# Substitutions in a nanobody directed at Tetratricopeptide repeat protein 1

The target was Tetratricopeptide repeat protein 1 from leotiomyceta, possibly a single domain of it.

Target sequence: MDHLPDNVTREGDTEKPNPPAPLPIPVAVDLPKHCTWTNDATQLELTTYFDPNKPNLATDFGLDSLRPVIRDTEGDIFLLQDGSGRFYEWNAWSGEMWWLQGAIDIQATVAAIMRDSGIMKKAQIWNLKRNE

Starting nanobody, numbered sequentially along its chain: QVQLVESGGGLVQAGGSLRLSCAASRRDVEIFSMAWFRQAPGKEREFVAKIGDYGDRTTYGDSVKGRFTISRDNAEYLVYLQMDSLKPEDTAVYYCAARVPAPGSSGGPSSVYWGQGTQVTVSS

Here is the predicted structure of the unmutated complex.
């Protein structure tokens, strides 16, 4: 059962045999000493955007779950990961969410986003609550 | 909801100074943090400075550290950007932005409000 219907949601489907395991926070990644990115749990805004026990950022974008991996403290750009291992770039000021297509290895993805190279393919994910 | 009004932009010679101001329209709204961004023609919007995140902590972009100072008055409804030692590459539209907790929500995503922008032009 690899393919789900076009409207892939679980609201009408109760066949989750186990709840998803919570993602570990903070995420252990290697960061240079002198960079603007951090994985310090006190700086990842965990209670504001990522609390799984209340409406959160993942809910706004129709995503399964999200954990912060690192945050750029200058621009408030987050590298996020969902429960399936997908990676996202989220800008807390613009509200834009981008799925980082092809990103699999966490440490390689951290290095790629920190370079700000523009090489990584990405697709925008729309906020379900957004008023245009 | 929240309206932000920037002022203080204009023309200035390189080496000169300008002070930008940003006023929030509502005084009864909690504001998480306020920030300045800028956008030069043909470039992406760039972070300049922010204040009020994590107990009034200030943060600056690398290109402006040591030259720009963000501050706010005691009422916390006015935010200033003091811009010293201006360079031609500082020429941009400067935007004030505020992060505000979502109305009626105790943990939802914050709302972000943006001003209309004010032009700063630094001549060589």
């Amino acid at each position: 059962m690899d393919h789900l219907p076009d409207n892939v949601t679980r609201e009408g489907d109760t066949e989750k045999p186990n709840p998803p395991a919570p993602l570990p926070i903070p995420v252990a990644v290697d960061l240079p000493k002198h960079c603007t990115w951090t994985n310090d749990a006190t700086q990842l805004e965990l209670t504001t955007y990522f609390d799984p026990n209340k409406p959160n950022l993942a809910t706004d974008f129709g995503l399964d779950s999200l954990r912060p991996v690192i945050r750029d403290t200058e621009g408030d750009i987050f590298l996020l990961q969902d429960g399936s291992g997908r990676f996202y770039e989220w800008n807390a000021w613009s509200g834009e969410m981008w799925w980082l297509q092809g990103a699999i290895d966490i440490q390689a993805t951290v290095a790629a986003i920190m370079r700000d190279s523009g090489i990584m393919k990405k697709a925008q994910i729309w906020n379900l609550k957004r008023n245009e | 909801q929240v309206q932000l009004v920037e002022s203080g932009g204009g023309l200035v010679q390189a080496g000169g100074s300008l002070r930008l101001s940003c006023a929030a329209s509502r005084r009864d709204v909690e504001i998480f943090s306020m920030a300045w961004f800028r956008q030069a023609p043909g470039k992406e919007r760039e972070f300049v400075a922010k204040i009020g995140d994590y107990g009034d902590r200030t943060t600056y972009g690398d290109s402006v550290k040591g030259r720009f100072t963000i501050s706010r008055d005691n009422a916390e409804y006015l935010v200033y950007l003091q811009m010293d030692s201006l360079k031609p590459e500082d020429t941009a539209v400067y935007y004030c932005a505020a992060r505000v907790p979502a109305p009626g929500s105790s943990g939802g995503p914050s709302s972000v409000y943006w001003g209309q922008g004010t032009q700063v032009t630094v001549s060589s």

All structures and binding effects described here were computed, and none were measured.

## G108S + S111Y

In the binder's CDR3, neither G108 nor S111 had a steady contact with the target. With G108S + S111Y introduced, the predicted affinity fell. The variant had no reliable pose, and the original contacts offered no explanation. The starting nanobody remained the working design.

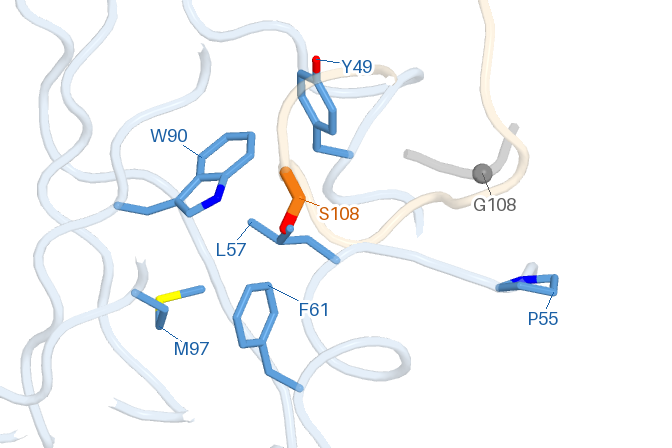
G108S, overlaid on the earlier pose near target Y49, P55 and L57, with the old side chain gray, the new one orange and target residues blue. Throughout, dashed lines are the polar contacts of just the one model drawn; the discussion ignores those that don't recur across predictions.

## D53W + R99L

Binder D53, in CDR2, formed a salt bridge with target R71 but lay near the like charges of E45 and D76. Binder R99, in CDR3, paired with target E45 and rested against W93, close to the positive R71. When D53W + R99L was introduced, the predicted verdict for binding was severe impairment. No dependable pose emerged, perhaps because neither hydrophobic replacement could form a salt bridge.

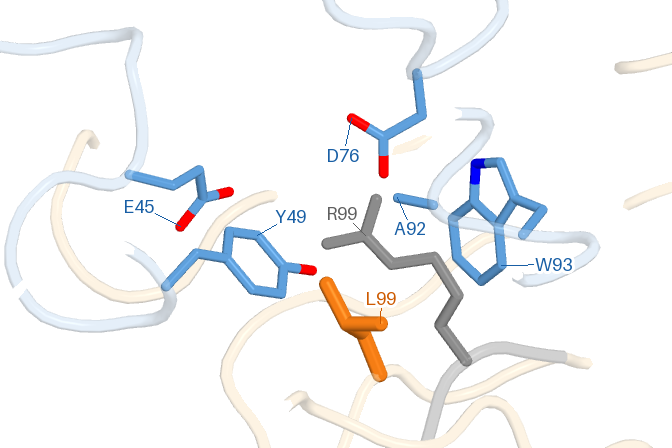
R99L with target E45, Y49, D76 and W93.

## S33A + T59L

Binder S33, in CDR1, grazed target W93, while T59, in CDR2, lay against target E74. Computed against the working design, S33A + T59L was strongly negative for binding. The complex could not be placed with confidence. A larger, nonpolar leucine may have been a poor neighbor for the glutamate, although it was not tested alone.

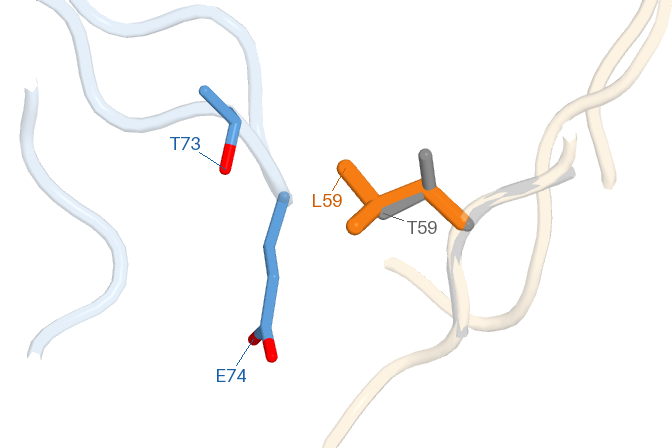
T59L, overlaid on the earlier pose beside target T73 and E74.

## D53E + R99F

Binder D53 and R99 made salt bridges with target R71 and E45, respectively. With D53E + R99F introduced, the modelled affinity dropped, and the pose was uncertain. Glutamate kept the negative charge on a longer arm. Phenylalanine could in principle stack on target W93 but could not pair with E45, which may have contributed to the loss.

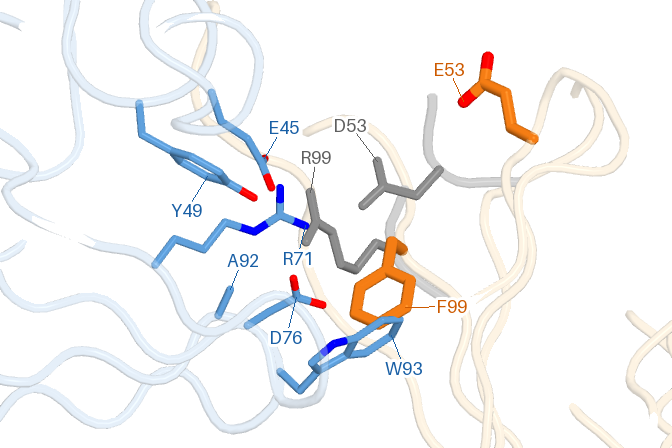
D53E + R99F, overlaid on the earlier pose among target E45, R71, D76 and W93.

## K50A + A98I + P109I

Binder K50, in CDR2, formed a salt bridge with target D76 and a hydrogen bond to the T73 backbone, despite the nearby positive R71. In CDR3, A98 brushed target W93 and P109 met target D60. The predicted verdict on K50A + A98I + P109I was a large impairment of binding. No credible pose was found. Losing the lysine's polar bonds was a plausible cause, but the substitutions could not be separated.

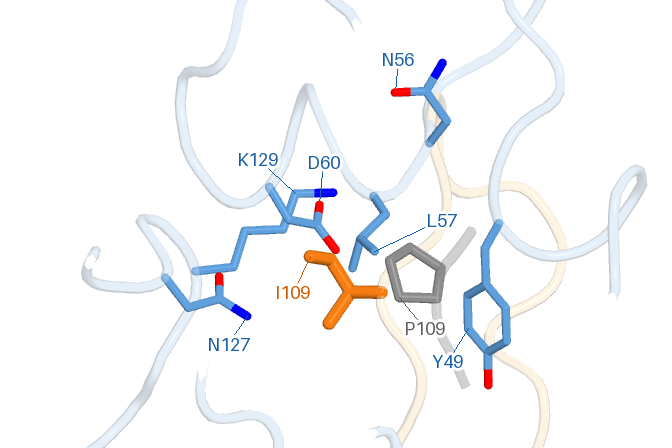
P109I, overlaid on the earlier pose near target Y49, N56, L57 and D60.

## S33A + D56G

Binder S33 touched target W93 only lightly, and D56, in CDR2, had no lasting contact. Compared with the working design, S33A + D56G was essentially flat for predicted binding and was not carried forward. A33 settled against target W93, while G56 stayed out of contact. This tolerance of alanine suggested that T59L had been the main problem in S33A + T59L.

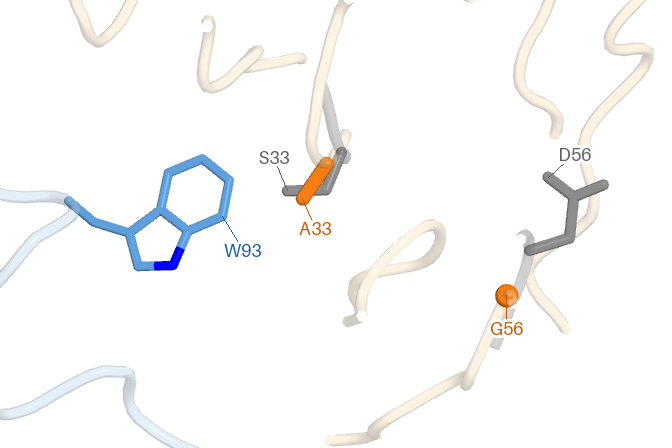
S33A + D56G, shown with target W93.

## D53W + G107S

Binder D53 paired with target R71, and G107, in CDR3, skimmed target T48 and P55. With D53W + G107S introduced, the predicted affinity fell sharply, and no pose could be trusted. Tryptophan may have been too bulky for this charged patch, or serine may have restricted a loop that relied on glycine's flexibility.

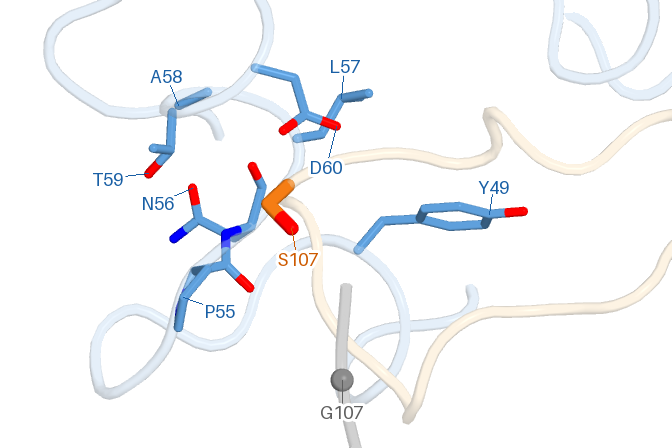
G107S, overlaid on the earlier pose near target Y49, P55, N56 and D60.

## K50R + P109N

Binder K50 bonded to target D76 and the T73 backbone, and P109 lay against target D60. When K50R + P109N was modelled, the verdict for binding was marked impairment. The binder's placement was unresolved. Arginine preserved the charge, but its broader tip may have fitted poorly beside target R71. Asparagine also removed proline's restraint on the loop.

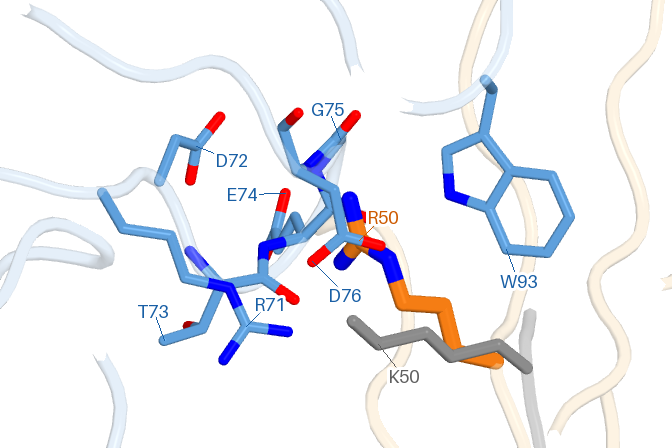
K50R, overlaid on the earlier pose among target R71, T73, E74 and D76.

## K50R + V112T

Alongside the polar bonds of binder K50, V112 in CDR3 made a nonpolar contact with target W93. Computed against the working design, K50R + V112T was heavily negative for binding, again without a reliable pose. A second loss involving K50R suggested that positive charge alone was insufficient there. However, threonine also put a hydroxyl where valine had offered a purely nonpolar surface.

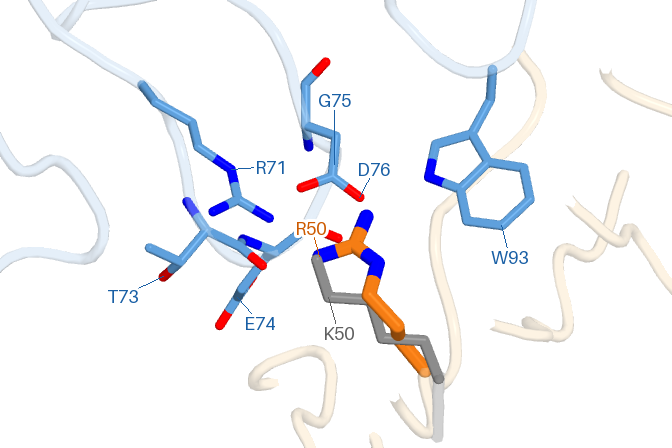
K50R, overlaid on the earlier pose with target R71, T73, D76 and W93.

## Y54V + S106G + S110P

Binder Y54, in CDR2, leaned on target R71 and hydrogen-bonded to it. S106 and S110, in CDR3, had no steady contacts. With Y54V + S106G + S110P introduced, the predicted affinity rose greatly, and this variant became the working design.

Binder V54 lost the contact with target R71, and G106 just reached target K54 and P55. Binder P110 packed against target T48 and Y49, and its neighbor P109 gained a contact with target N56. Binder R99 was also no longer close to the like charge of target R71. Proline may have stiffened CDR3 while presenting a nonpolar ring to the tyrosine, although the gain could be assigned only to the substitutions together.

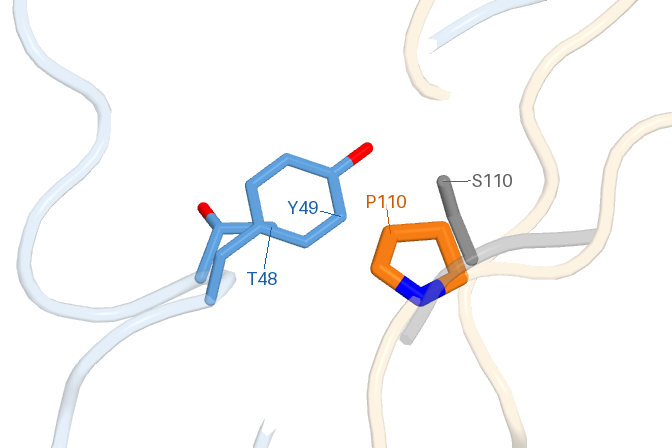
S110P beside target T48 and Y49.

## R57S + R99Y

Binder R57, in CDR2, grazed target Q43. Binder R99 now hydrogen-bonded to target Y49, besides pairing with E45 and resting on W93. The computed verdict on R57S + R99Y was a severe impairment of binding. No convincing pose remained. Since R57 was peripheral, the loss of the R99 salt bridge seemed the likelier cause.

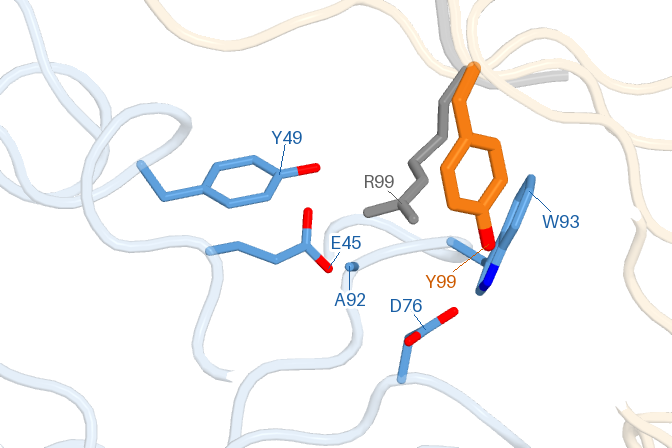
R99Y, overlaid on the earlier pose among target E45, Y49, D76 and W93.

## P109I + S111Y

Binder P109 lay against target Y49, N56 and D60, whereas S111 had no steady partner. Computed against the working design, P109I + S111Y was positive for binding, and both substitutions were carried forward.

Binder I109 kept the proline's contacts, added target L57 and R130, and formed a backbone hydrogen bond to R130. Binder Y111 also packed against that arginine. The branched chain probably filled the surface more fully, while the aromatic ring suited the arginine's long side chain. Both substitutions had appeared in less favorable variants, so their value apparently depended on the accompanying substitutions or the altered loop.

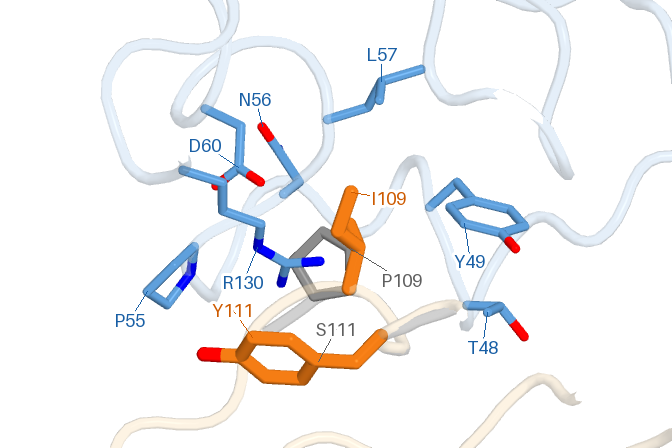
P109I + S111Y with target Y49, N56, L57, D60 and R130.

## A98V + G108I + V112I

Binder A98 brushed target W93, V112 rested against it, and G108 skimmed target P55. With A98V + G108I + V112I introduced, the expected affinity fell steeply, and the pose became uncertain. Every substitution added bulk, which may have crowded the tryptophan or distorted CDR3.

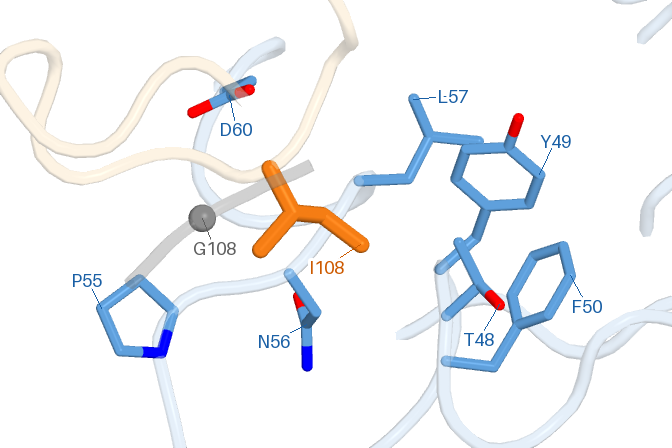
G108I near target T48, Y49, P55 and L57.

## R99I + G106V + G108V

Binder R99 engaged target E45, Y49 and W93, while G106 and G108 lightly touched target P55. When R99I + G106V + G108V was introduced, the predicted verdict for binding was a large impairment. The pose shifted. Binder I99 retained only the W93 contact, neither valine held a steady contact, and binder F32 came against target E45. Nonpolar packing seemed unable to replace the arginine's polar bonds, though the valines may also have reshaped the loop.

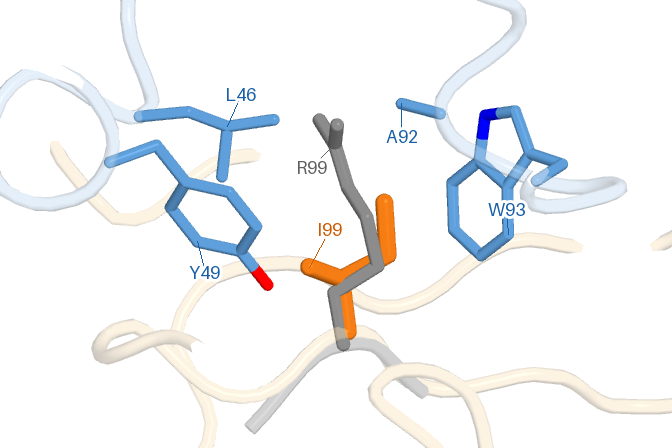
R99I near target L46, Y49 and W93, with the old binder overlaid on the new pose.

## G52R + G108S

Binder G52, in CDR2, had no steady contact, and G108 only grazed target P55. Modelled against the working design, G52R + G108S was strongly negative for binding and gave no dependable pose. Lost contacts could hardly explain this. Either glycine may have provided room or a backbone conformation that larger residues disfavor.

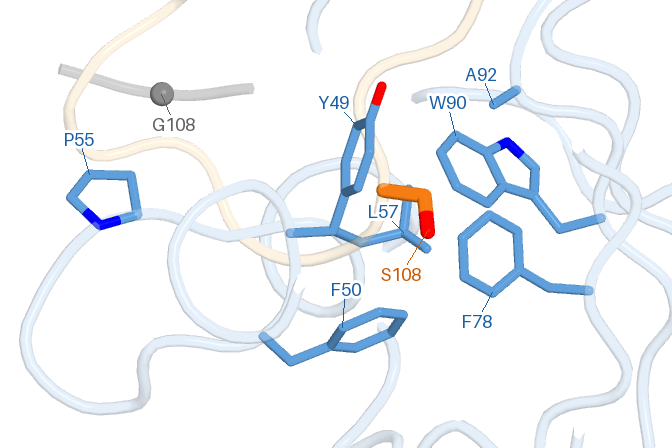
G108S, overlaid on the earlier pose near target Y49, F50, P55 and L57.

## A35T + R99K

Binder A35, in CDR1, and R99 both lay against target W93, with R99 also bonded to target E45 and Y49. With A35T + R99K introduced, the predicted affinity dropped sharply. Both new residues still met W93, and K99 kept the hydrogen bond to Y49, but its salt bridge was now with target D76 instead of E45. Binder T59 also lost its contact with target E74. The E45 pairing may have mattered specifically, although threonine's extra bulk could have contributed.

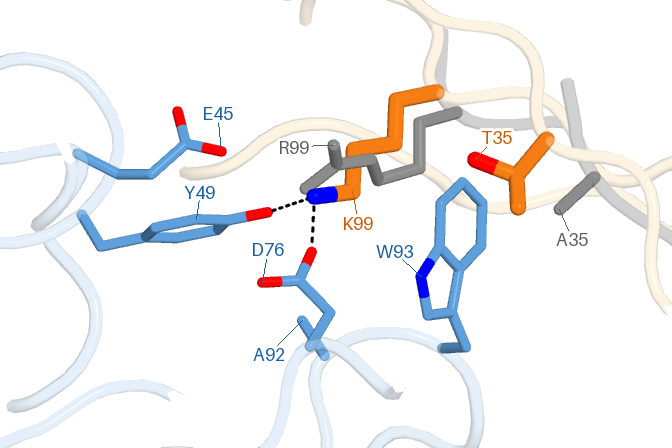
A35T + R99K among target E45, Y49, D76 and W93.

## D53F + G106P

Binder D53 by now had no salt bridge and merely lay near the like charge of target E45. Binder G106 brushed target P55. The computed verdict on D53F + G106P was severe impairment of binding, with no trustworthy pose. The contacts did not explain this, since removing a repulsion might have been expected to help. Phenylalanine's bulk or proline's rigidity may have disturbed the loops.

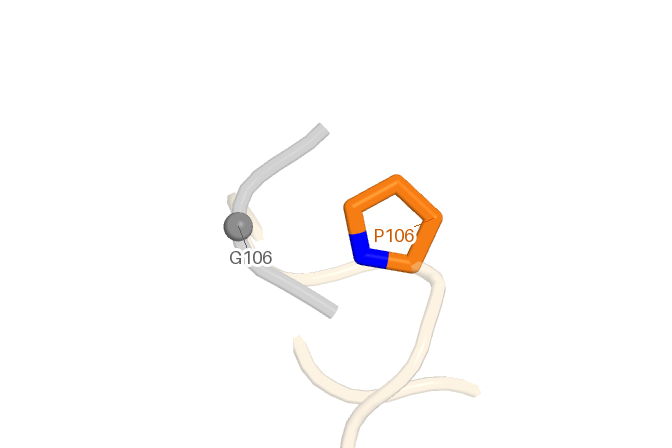
G106P, overlaid on the earlier pose, with no target residue near enough to be drawn.

## The final design and the target's preferences

The best design carried Y54V + S106G + P109I + S110P + S111Y. It had a confidently modelled interface and was predicted to bind far better than the starting nanobody.

Final sequence: QVQLVESGGGLVQAGGSLRLSCAASRRDVEIFSMAWFRQAPGKEREFVAKIGDVGDRTTYGDSVKGRFTISRDNAEYLVYLQMDSLKPEDTAVYYCAARVPAPGSGGGIPYVYWGQGTQVTVSS

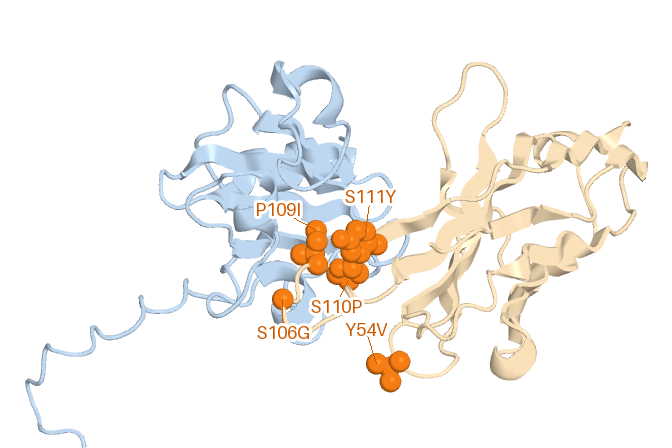
The whole final complex, with the target pale blue, the binder pale orange and the side chains that differ from the start as orange spheres.

The predictions favored a nonpolar cradle for target W93, formed by binder A35, F37, A97, V112, W114 and the stem of R99. Variants that enlarged residues 35, 98 or 112 fared poorly, though other substitutions always accompanied these.

Around that cradle, the predictions favored particular polar side chains. Binder R99 bonded to target E45 and Y49, and binder K50 to target D76 and the T73 backbone. Every variant replacing either was predicted to bind less well, even when the charge was preserved. Binder F47 and T59 covered target E74.

The predicted gains came with added CDR3 packing: a branched nonpolar residue at binder position 109 against target Y49, N56, L57 and D60, proline at 110 against target T48 and Y49, and an aromatic ring at 111 against target R130. Binder Y54 and its hydrogen bond to target R71 were dispensable in that setting. With the caveat that no substitution was tested alone, the predictions argued against replacing binder D53, putting leucine at 59, or adding side chains to the glycines at 52 and 106 to 108.